The site on this CYTH domain-containing protein from Bacteroidota posed a problem of mixed chemistry. Aliphatic and aromatic side chains, spread over strands, loops and a helix, lay beside acidic residues and exposed backbone. A binder had to cover the nonpolar surface while leaving the polar groups either solvated or hydrogen bonded. All structures and outcomes described here are predictions from a structural model, plausible but unverified by experiment.

Target sequence: MRPFEIKFDFPVASSELKISLNAIAELHHSEPYYRVRDFSLTNGEKNNEHHSVLPDQEIKRIKRNGSYVWVHKDSERESDLSIAIGAGIESRIPKQELNKS

Starting nanobody (VHH, 121 residues): QVQLVESGGGSVQAGGSLRLSCAASGYTDNILAMAWFRQAPGKGDERVAVIILGVGKTNYADSVKGRFTISQDNAKNTVYLQMNSLKPEDTALYYCASPGLYDFRGDFANWGQGTQVTVSS

Predicted starting complex, target first:
């Protein structure tokens, strides 16, 4: 239940540029999904008076076709964003613990 | 929804300069990057320049490096394209775009209608 910091990045527009982000992830207390909030640019301008550069995300790890994927909670759609956030969570949470959900 | 509106196009002689603007409105809090594209007559789209907003990192097509500069206005949701040393080959419809919230790698989700740039000999 304890919130934890994640870091992740992903490429932009098939260019050499990447967006690097920090966020806070928290496993929901009763359902198997993460609420991810307080997004900030890792190398960006310090706090442009907004608390978060992206809206809160709700993502979950599900088993699909014999392997695990990270998807948005409501749509169950996989996206570049859900994949990147998922990688950030996996760097903080052991796979054994992720599979218990 | 995000709306993107370009301005600043026009006709100019070779060697001249123009500055294009791209104003974003609507749900703009999620815009992390902006790009300029151009489409010349009878040709496909070319990505001209990209900027990561807030960070200011940029990338340019080889055809415009050293001549074009993408920049942003931190006080406004506006991105600029300063075009110097213009050539007839730069004649095109110029339009801005931003990636969607979820899929940053693929096609851009939001597109402007474009502003025409015509460079005469």
């Amino acid at each position: 239940m304890r919130p934890f910091e994640i870091k992740f990045d992903f490429p932009v527009a098939s260019s050499e540029l990447k967006i690097s982000l920090n966020a806070i992830a928290e496993l929901h207390h009763s359902e198997p999904y993460y609420r991810v909030r307080d997004f900030s640019l890792t190398n960006g301008e310090k706090n442009n008076e907004h608390h978060s550069v992206l809206p809160d995300q709700e993502i979950k790890r599900i088993k699909r076709n014999g392997s695990y994927v990270w998807v948005h909670k409501d749509s169950e759609r996989e996206s570049d964003l859900s994949i990147a956030i998922g990688a950030g969570i996996e760097s903080r949470i052991p796979k054994q613990e992720l599979n218990k959900s | 929804q995000v709306q993107l509106v370009e301005s600043g196009g026009g006709s100019v002689q070779a060697g001249g300069s123009l500055r294009l603007s791209c104003a974003a409105s609507g749900y703009t809090d999620n815009i992390l990057a902006m790009a300029w594209f151009r489409q010349a007559p009878g040709k496909g789209d070319e990505r001209v320049a990209v900027i990561i907003l807030g960070v200011g990192k940029t990338n340019y097509a080889d055809s415009v490096k050293g001549r074009f500069t993408i920049s942003q206005d931190n006080a406004k949701n506006t991105v600029y394209l300063q075009m110097n040393s213009l050539k007839p080959e730069d004649t095109a419809l110029y339009y801005c775009a931003s990636p969607g919230l979820y899929d940053f790698r693929g096609d851009f989700a939001n597109w402007g209608q474009g502003t025409q740039v015509t460079v005469s000999s």

Residues were numbered sequentially along each chain, without an antibody numbering scheme. In the starting model, CDR1 and CDR2 lay against a hydrophobic surface that included target V12, L17, I19 and L54, while CDR3 reached target H72 and the stretch from S79 to L81. Each step mutated the incumbent, the best design up to that point, and was compared with it.

## Step 1: P99Y

P99Y in CDR3 gave a large predicted gain and became the incumbent. Proline had made no stable contact, whereas tyrosine lay against target V12, A13 and D80 and hydrogen bonded to D80. An aromatic ring tipped with a hydroxyl probably suited this boundary between nonpolar and acidic surface.

The pose also shifted. Binder L32 left target I19 and V53 for F10, binder I52 reached target V12, and framework R47 gained a hydrogen bond to target S14, while binder N30 lost target P55. Some of the gain may have come from this reseating.

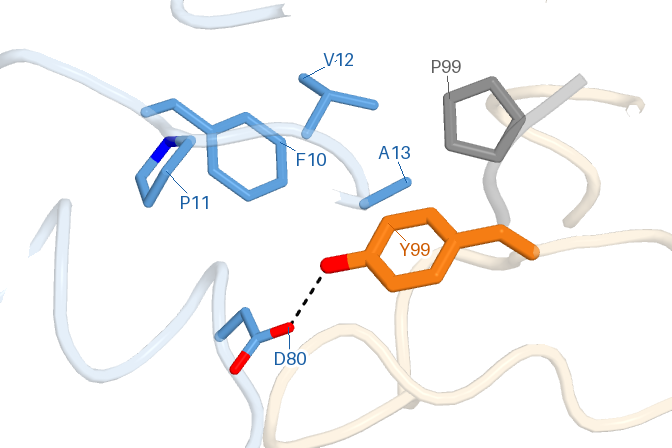
P99Y is shown with target F10, P11, V12, A13 and D80, with the old side chain in gray, the new one in orange and target residues in blue. These views use one predicted model apiece and draw its polar contacts as dashes; the text follows the consensus of the predictions, so the two can differ.

## Step 2: N59S

With N59S in CDR2, predicted binding was essentially unchanged, and the incumbent stayed. Serine kept asparagine's contacts with target E16 and L17 and added a hydrogen bond to E16. A bond to a loop carboxylate competes with water, which may be why it brought no clear benefit.

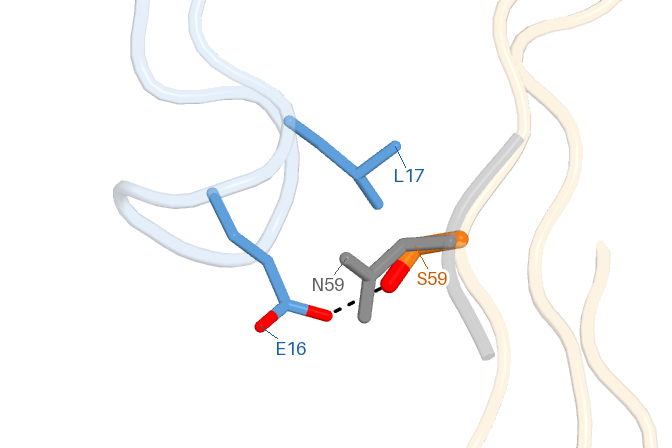
N59S is shown beside target E16 and L17.

## Step 3: Y99P+Y102R

The CDR3 pair Y99P+Y102R was far inferior by the score and was discarded. Restoring proline removed the tyrosine's contacts with target V12, A13 and D80, and the pose shifted, reversing the surrounding changes of step 1. At binder position 102, arginine kept the contact with target H72 and added a salt bridge to D74. Losing Y99 was the likely cause, and the salt bridge did not make up for it, although Y102R was not tested alone.

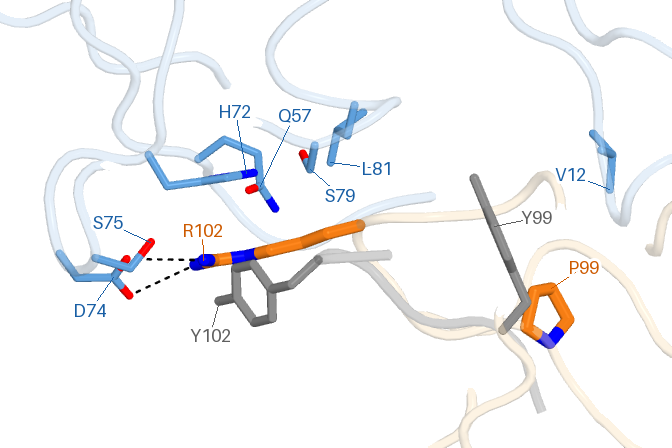
Y99P+Y102R is shown among target residues including V12, H72, D74 and S79.

## Step 4: T58I+Y102P

T58I+Y102P was predicted to weaken binding greatly, and neither mutation was kept. In CDR2, T58 had only grazed target L17, and isoleucine found no lasting partner. In CDR3, proline lost the contact that Y102 had made with target H72. Binder Y99 also lost its hold on target D80, and binder R105 came close to the like charge of target R77. New contacts from binder F104 to target F10 and L81 did not compensate. Proline's restricted backbone may have distorted CDR3, but the two mutations were not separated.

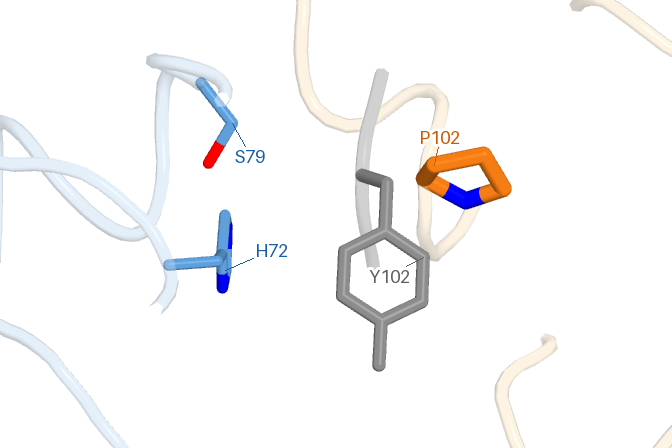
Y102P is shown with target H72 and S79.

## Step 5: D103S

D103S in CDR3 improved predicted binding and was carried forward. Both residues made the same backbone-to-backbone hydrogen bond with target D80. The differences lay elsewhere: binder Y99 gained a hydrogen bond to the backbone of target A13, and binder V55 reached target V53. A smaller side chain may have let the loop settle better. Removing a negative charge near D80 could also have helped, although that close approach of like charges had been seen in the starting pose and not in the incumbent.

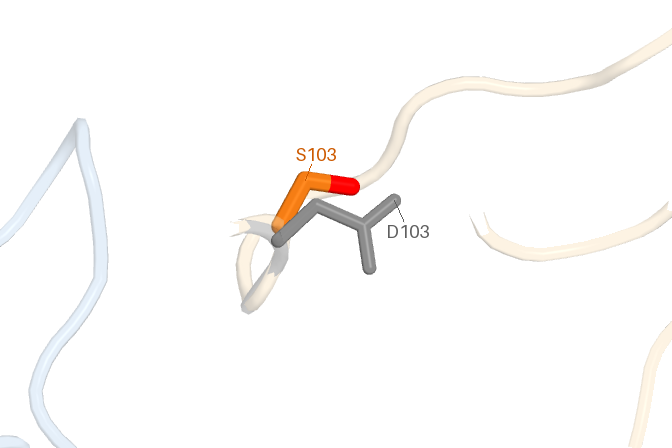
D103S is shown with no target residue near enough to be drawn.

## Step 6: F104R

F104R in CDR3 was predicted to be tolerated, without displacing the incumbent. Phenylalanine had rested against target E78, S79 and I83. Arginine kept E78 and S79 and formed a salt bridge with E78, but gave up I83, and binder L32 lost target L54. The charge pair appeared roughly to offset the lost hydrophobic contact.

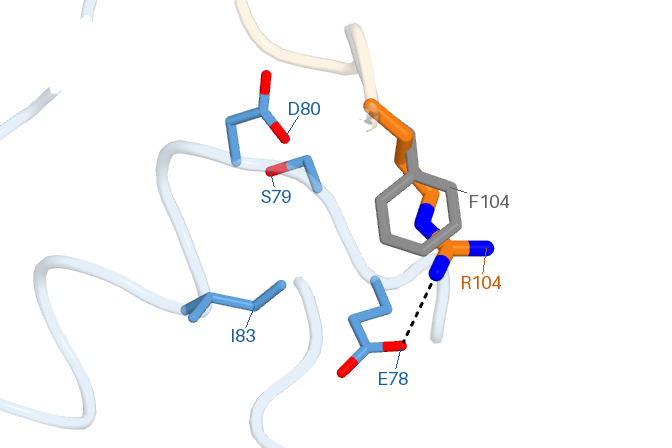
F104R is shown near target E78, S79, D80 and I83.

## Step 7: Y99N

Predicted binding was reduced by Y99N, so tyrosine remained in this CDR3 position. Asparagine touched only target A13, losing V12 and D80 along with the hydrogen bonds to D80 and the A13 backbone. Binder L32 also lost target L54. A polar group alone was evidently insufficient, and the results for proline and asparagine together suggested that tyrosine's reach and ring surface mattered.

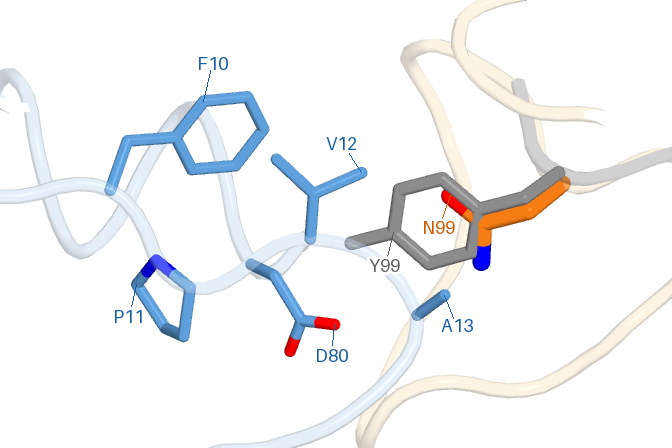
Y99N is shown with target F10 through A13 and D80.

## Step 8: S103N

S103N in CDR3 produced a predicted loss and was dropped. The backbone hydrogen bond with target D80 survived, but the contacts gained in step 5 disappeared: binder Y99 no longer bonded to target A13, and binder V55 left target V53. A new contact between binder L101 and target L81 was not enough to offset this. Asparagine is neutral and about the size of aspartate, so serine's advantage over both seemed to reflect its small size more than its lack of charge.

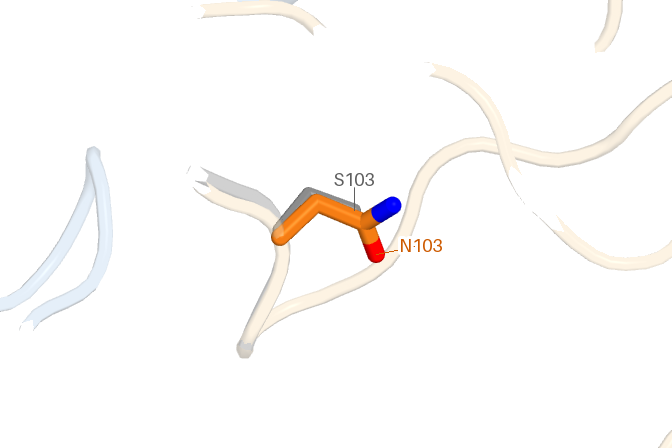
S103N is shown without target residues, none being close enough to draw.

## Step 9: Y102W

Y102W in CDR3 was about level with the incumbent by the score and was not adopted. Tryptophan lay against target H72 as tyrosine had. Either aromatic ring seemed adequate beside the histidine, and the larger one found no additional partner.

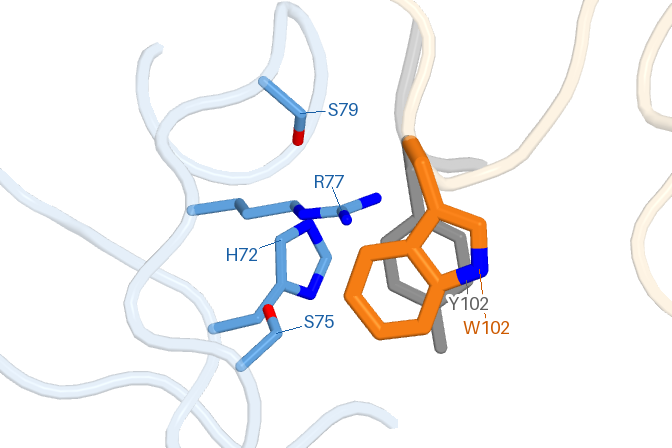
Y102W is shown with target H72, S75, R77 and S79.

## Step 10: A33W

A33W in CDR1 was predicted to be severely damaging, and alanine was retained. Alanine had made only glancing contact with target V12, while tryptophan spread across F10, P11, V12 and A13. However, binder R47 lost its hydrogen bond to target S14, binder K57 lost its bond to the backbone of target K18, and binder V50 came off target L17. The indole probably acted as a wedge, making local contacts while prising the neighbouring interface apart.

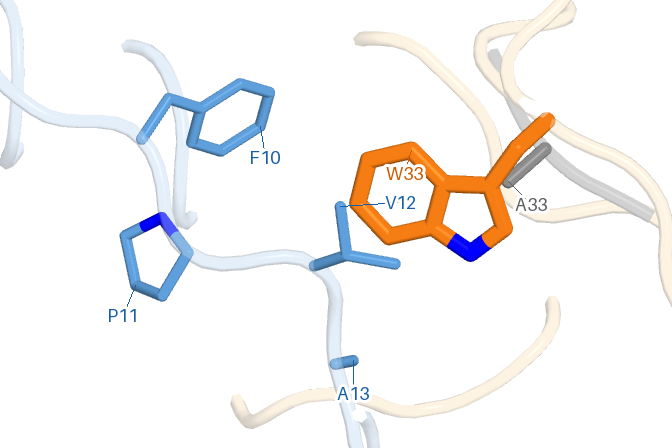
A33W is shown against target F10, P11, V12 and A13.

## Step 11: L32I+L101V

L32I+L101V was superior by the score and became the incumbent. In CDR1, isoleucine kept leucine's contacts with target F10 and L54 and added V12. In CDR3, valine kept target P55 and added Q57 and L81, while its backbone retained a hydrogen bond to target S79 and gained another to H72. Both new side chains branch close to the backbone, a shape that may have fitted these largely nonpolar surfaces more closely. Neither mutation was tested alone, so the gain belonged to the pair.

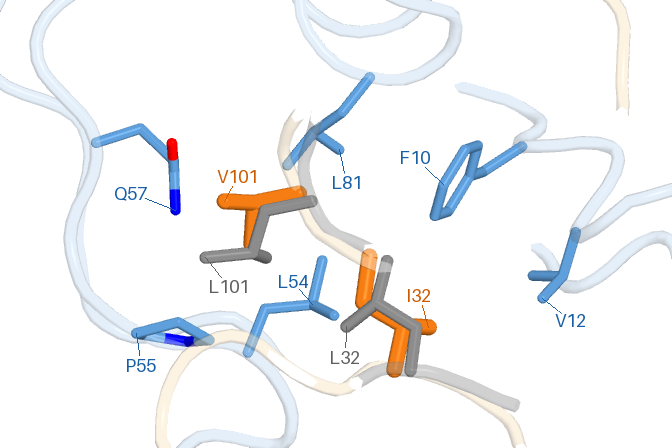
L32I+L101V is shown with target F10, V12, L54, P55, Q57 and L81.

## Step 12: I52V

I52V in CDR2 left predicted binding about the same, and isoleucine stayed. Valine still covered target V12 and L17, and binder V55 picked up target I19. The extra carbon of isoleucine appeared dispensable on this hydrophobic patch.

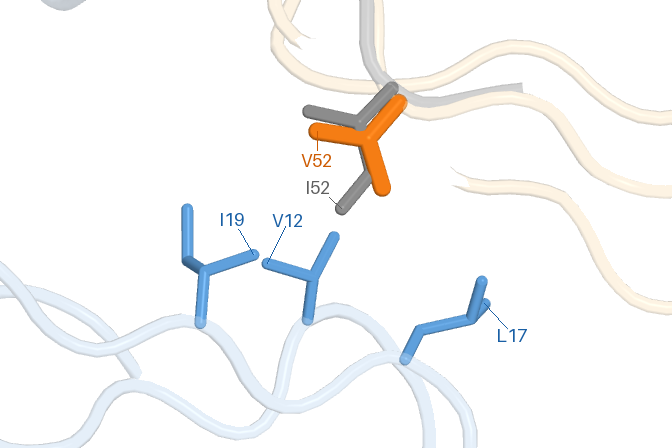
I52V is shown beside target V12, L17 and I19.

## Step 13: F108Y

F108Y in CDR3 brought neither a clear predicted gain nor a loss and was not kept. Both rings rested on target A13, and the added hydroxyl found no hydrogen bond partner on the target.

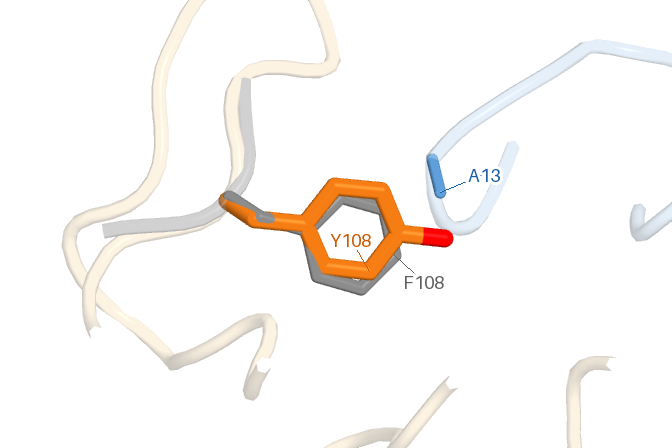
F108Y is shown next to target A13.

## Step 14: F104R

F104R, now in the background containing I32 and V101, was again neutral by the score, so phenylalanine remained. Arginine once more kept target E78 and S79 and lost I83, this time hydrogen bonding to the E78 backbone instead of forming a salt bridge. In both backgrounds, a polar interaction seemed an even exchange for the nonpolar one.

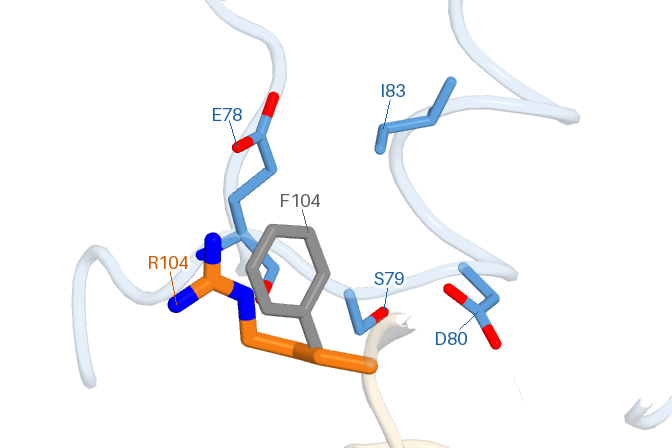
F104R is shown with target E78, S79, D80 and I83.

## Step 15: M34T

M34T in CDR1 was predicted to be tolerated, leaving the incumbent in place. Neither methionine nor threonine made a persistent contact with the target, consistent with the lack of effect. This position usually points into the nanobody core, so the result did not establish that folding would be unaffected.

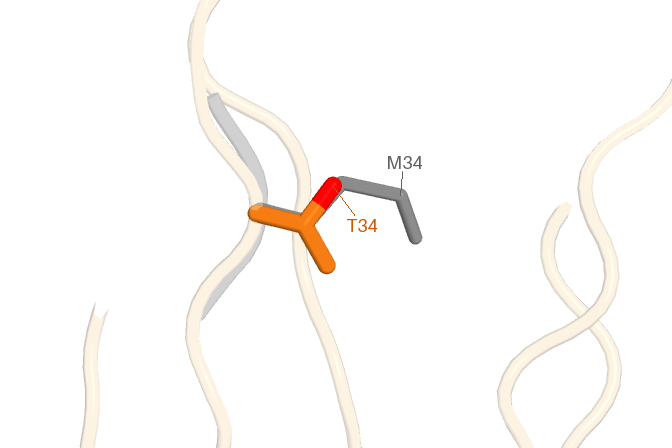
M34T is shown with no target residue within drawing distance.

## Step 16: N30D+F108Y

Predicted binding was effectively unchanged by N30D+F108Y, and the pair was not carried forward. In CDR1, N30 had only brushed target P55, and aspartate made no stable contact. Binder Y108 lay on target A13 as phenylalanine had. Binder Y99 lost its hydrogen bond to the A13 backbone at no evident cost, which suggested that this bond alone did not explain the results at position 103.

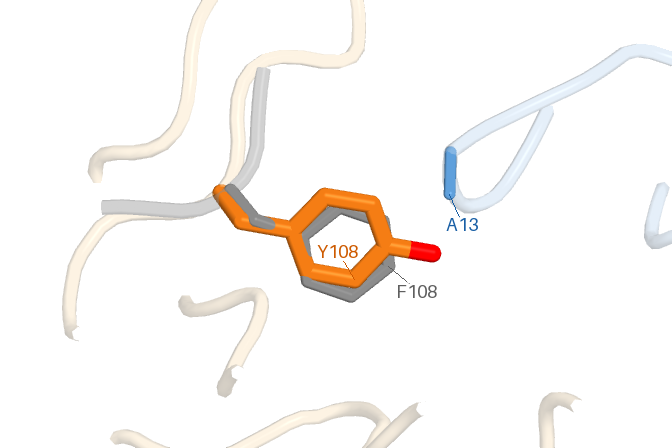
F108Y is shown with target A13.

## The final design and the target's preferences

The best design was the incumbent from step 11, L32I+P99Y+L101V+D103S. It was far superior to the start by the score, and its interface was predicted with confidence.

Final sequence: QVQLVESGGGSVQAGGSLRLSCAASGYTDNIIAMAWFRQAPGKGDERVAVIILGVGKTNYADSVKGRFTISQDNAKNTVYLQMNSLKPEDTALYYCASYGVYSFRGDFANWGQGTQVTVSS

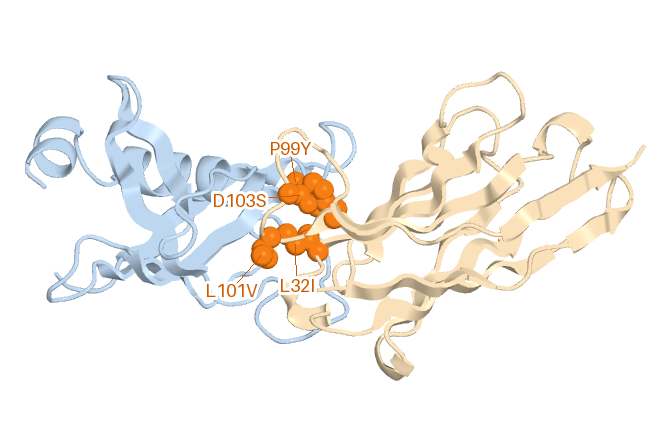
The whole final complex is shown with the target in pale blue, the binder in pale orange and the side chains that differ from the start as orange spheres.

The predictions favored an interface carried largely by CDR3. The clearest preference was for tyrosine at binder position 99, covering target F10, V12 and A13 while hydrogen bonding to D80. Target D80 was also held by the backbone of binder S103, R105 and G106, and at position 103 the small serine was preferred to aspartate or asparagine. The branched hydrophobic pair I32 and V101 was favored over leucines, with I32 on target F10, V12 and L54, and V101 on target P55, Q57 and L81. CDR2 covered target L17, supported by hydrogen bonds from binder R47 and K57 to target S14 and K18.

The models allowed more latitude elsewhere in the binder: tyrosine or tryptophan at 102, phenylalanine or arginine at 104, phenylalanine or tyrosine at 108, and isoleucine or valine at 52. Extra polar bonds to target E16 or E78 offered no net predicted advantage. The predictions argued against replacing Y99 with proline or a short amide, against a bulky residue at binder position 33 and, less certainly because it came in a pair, against proline at 102.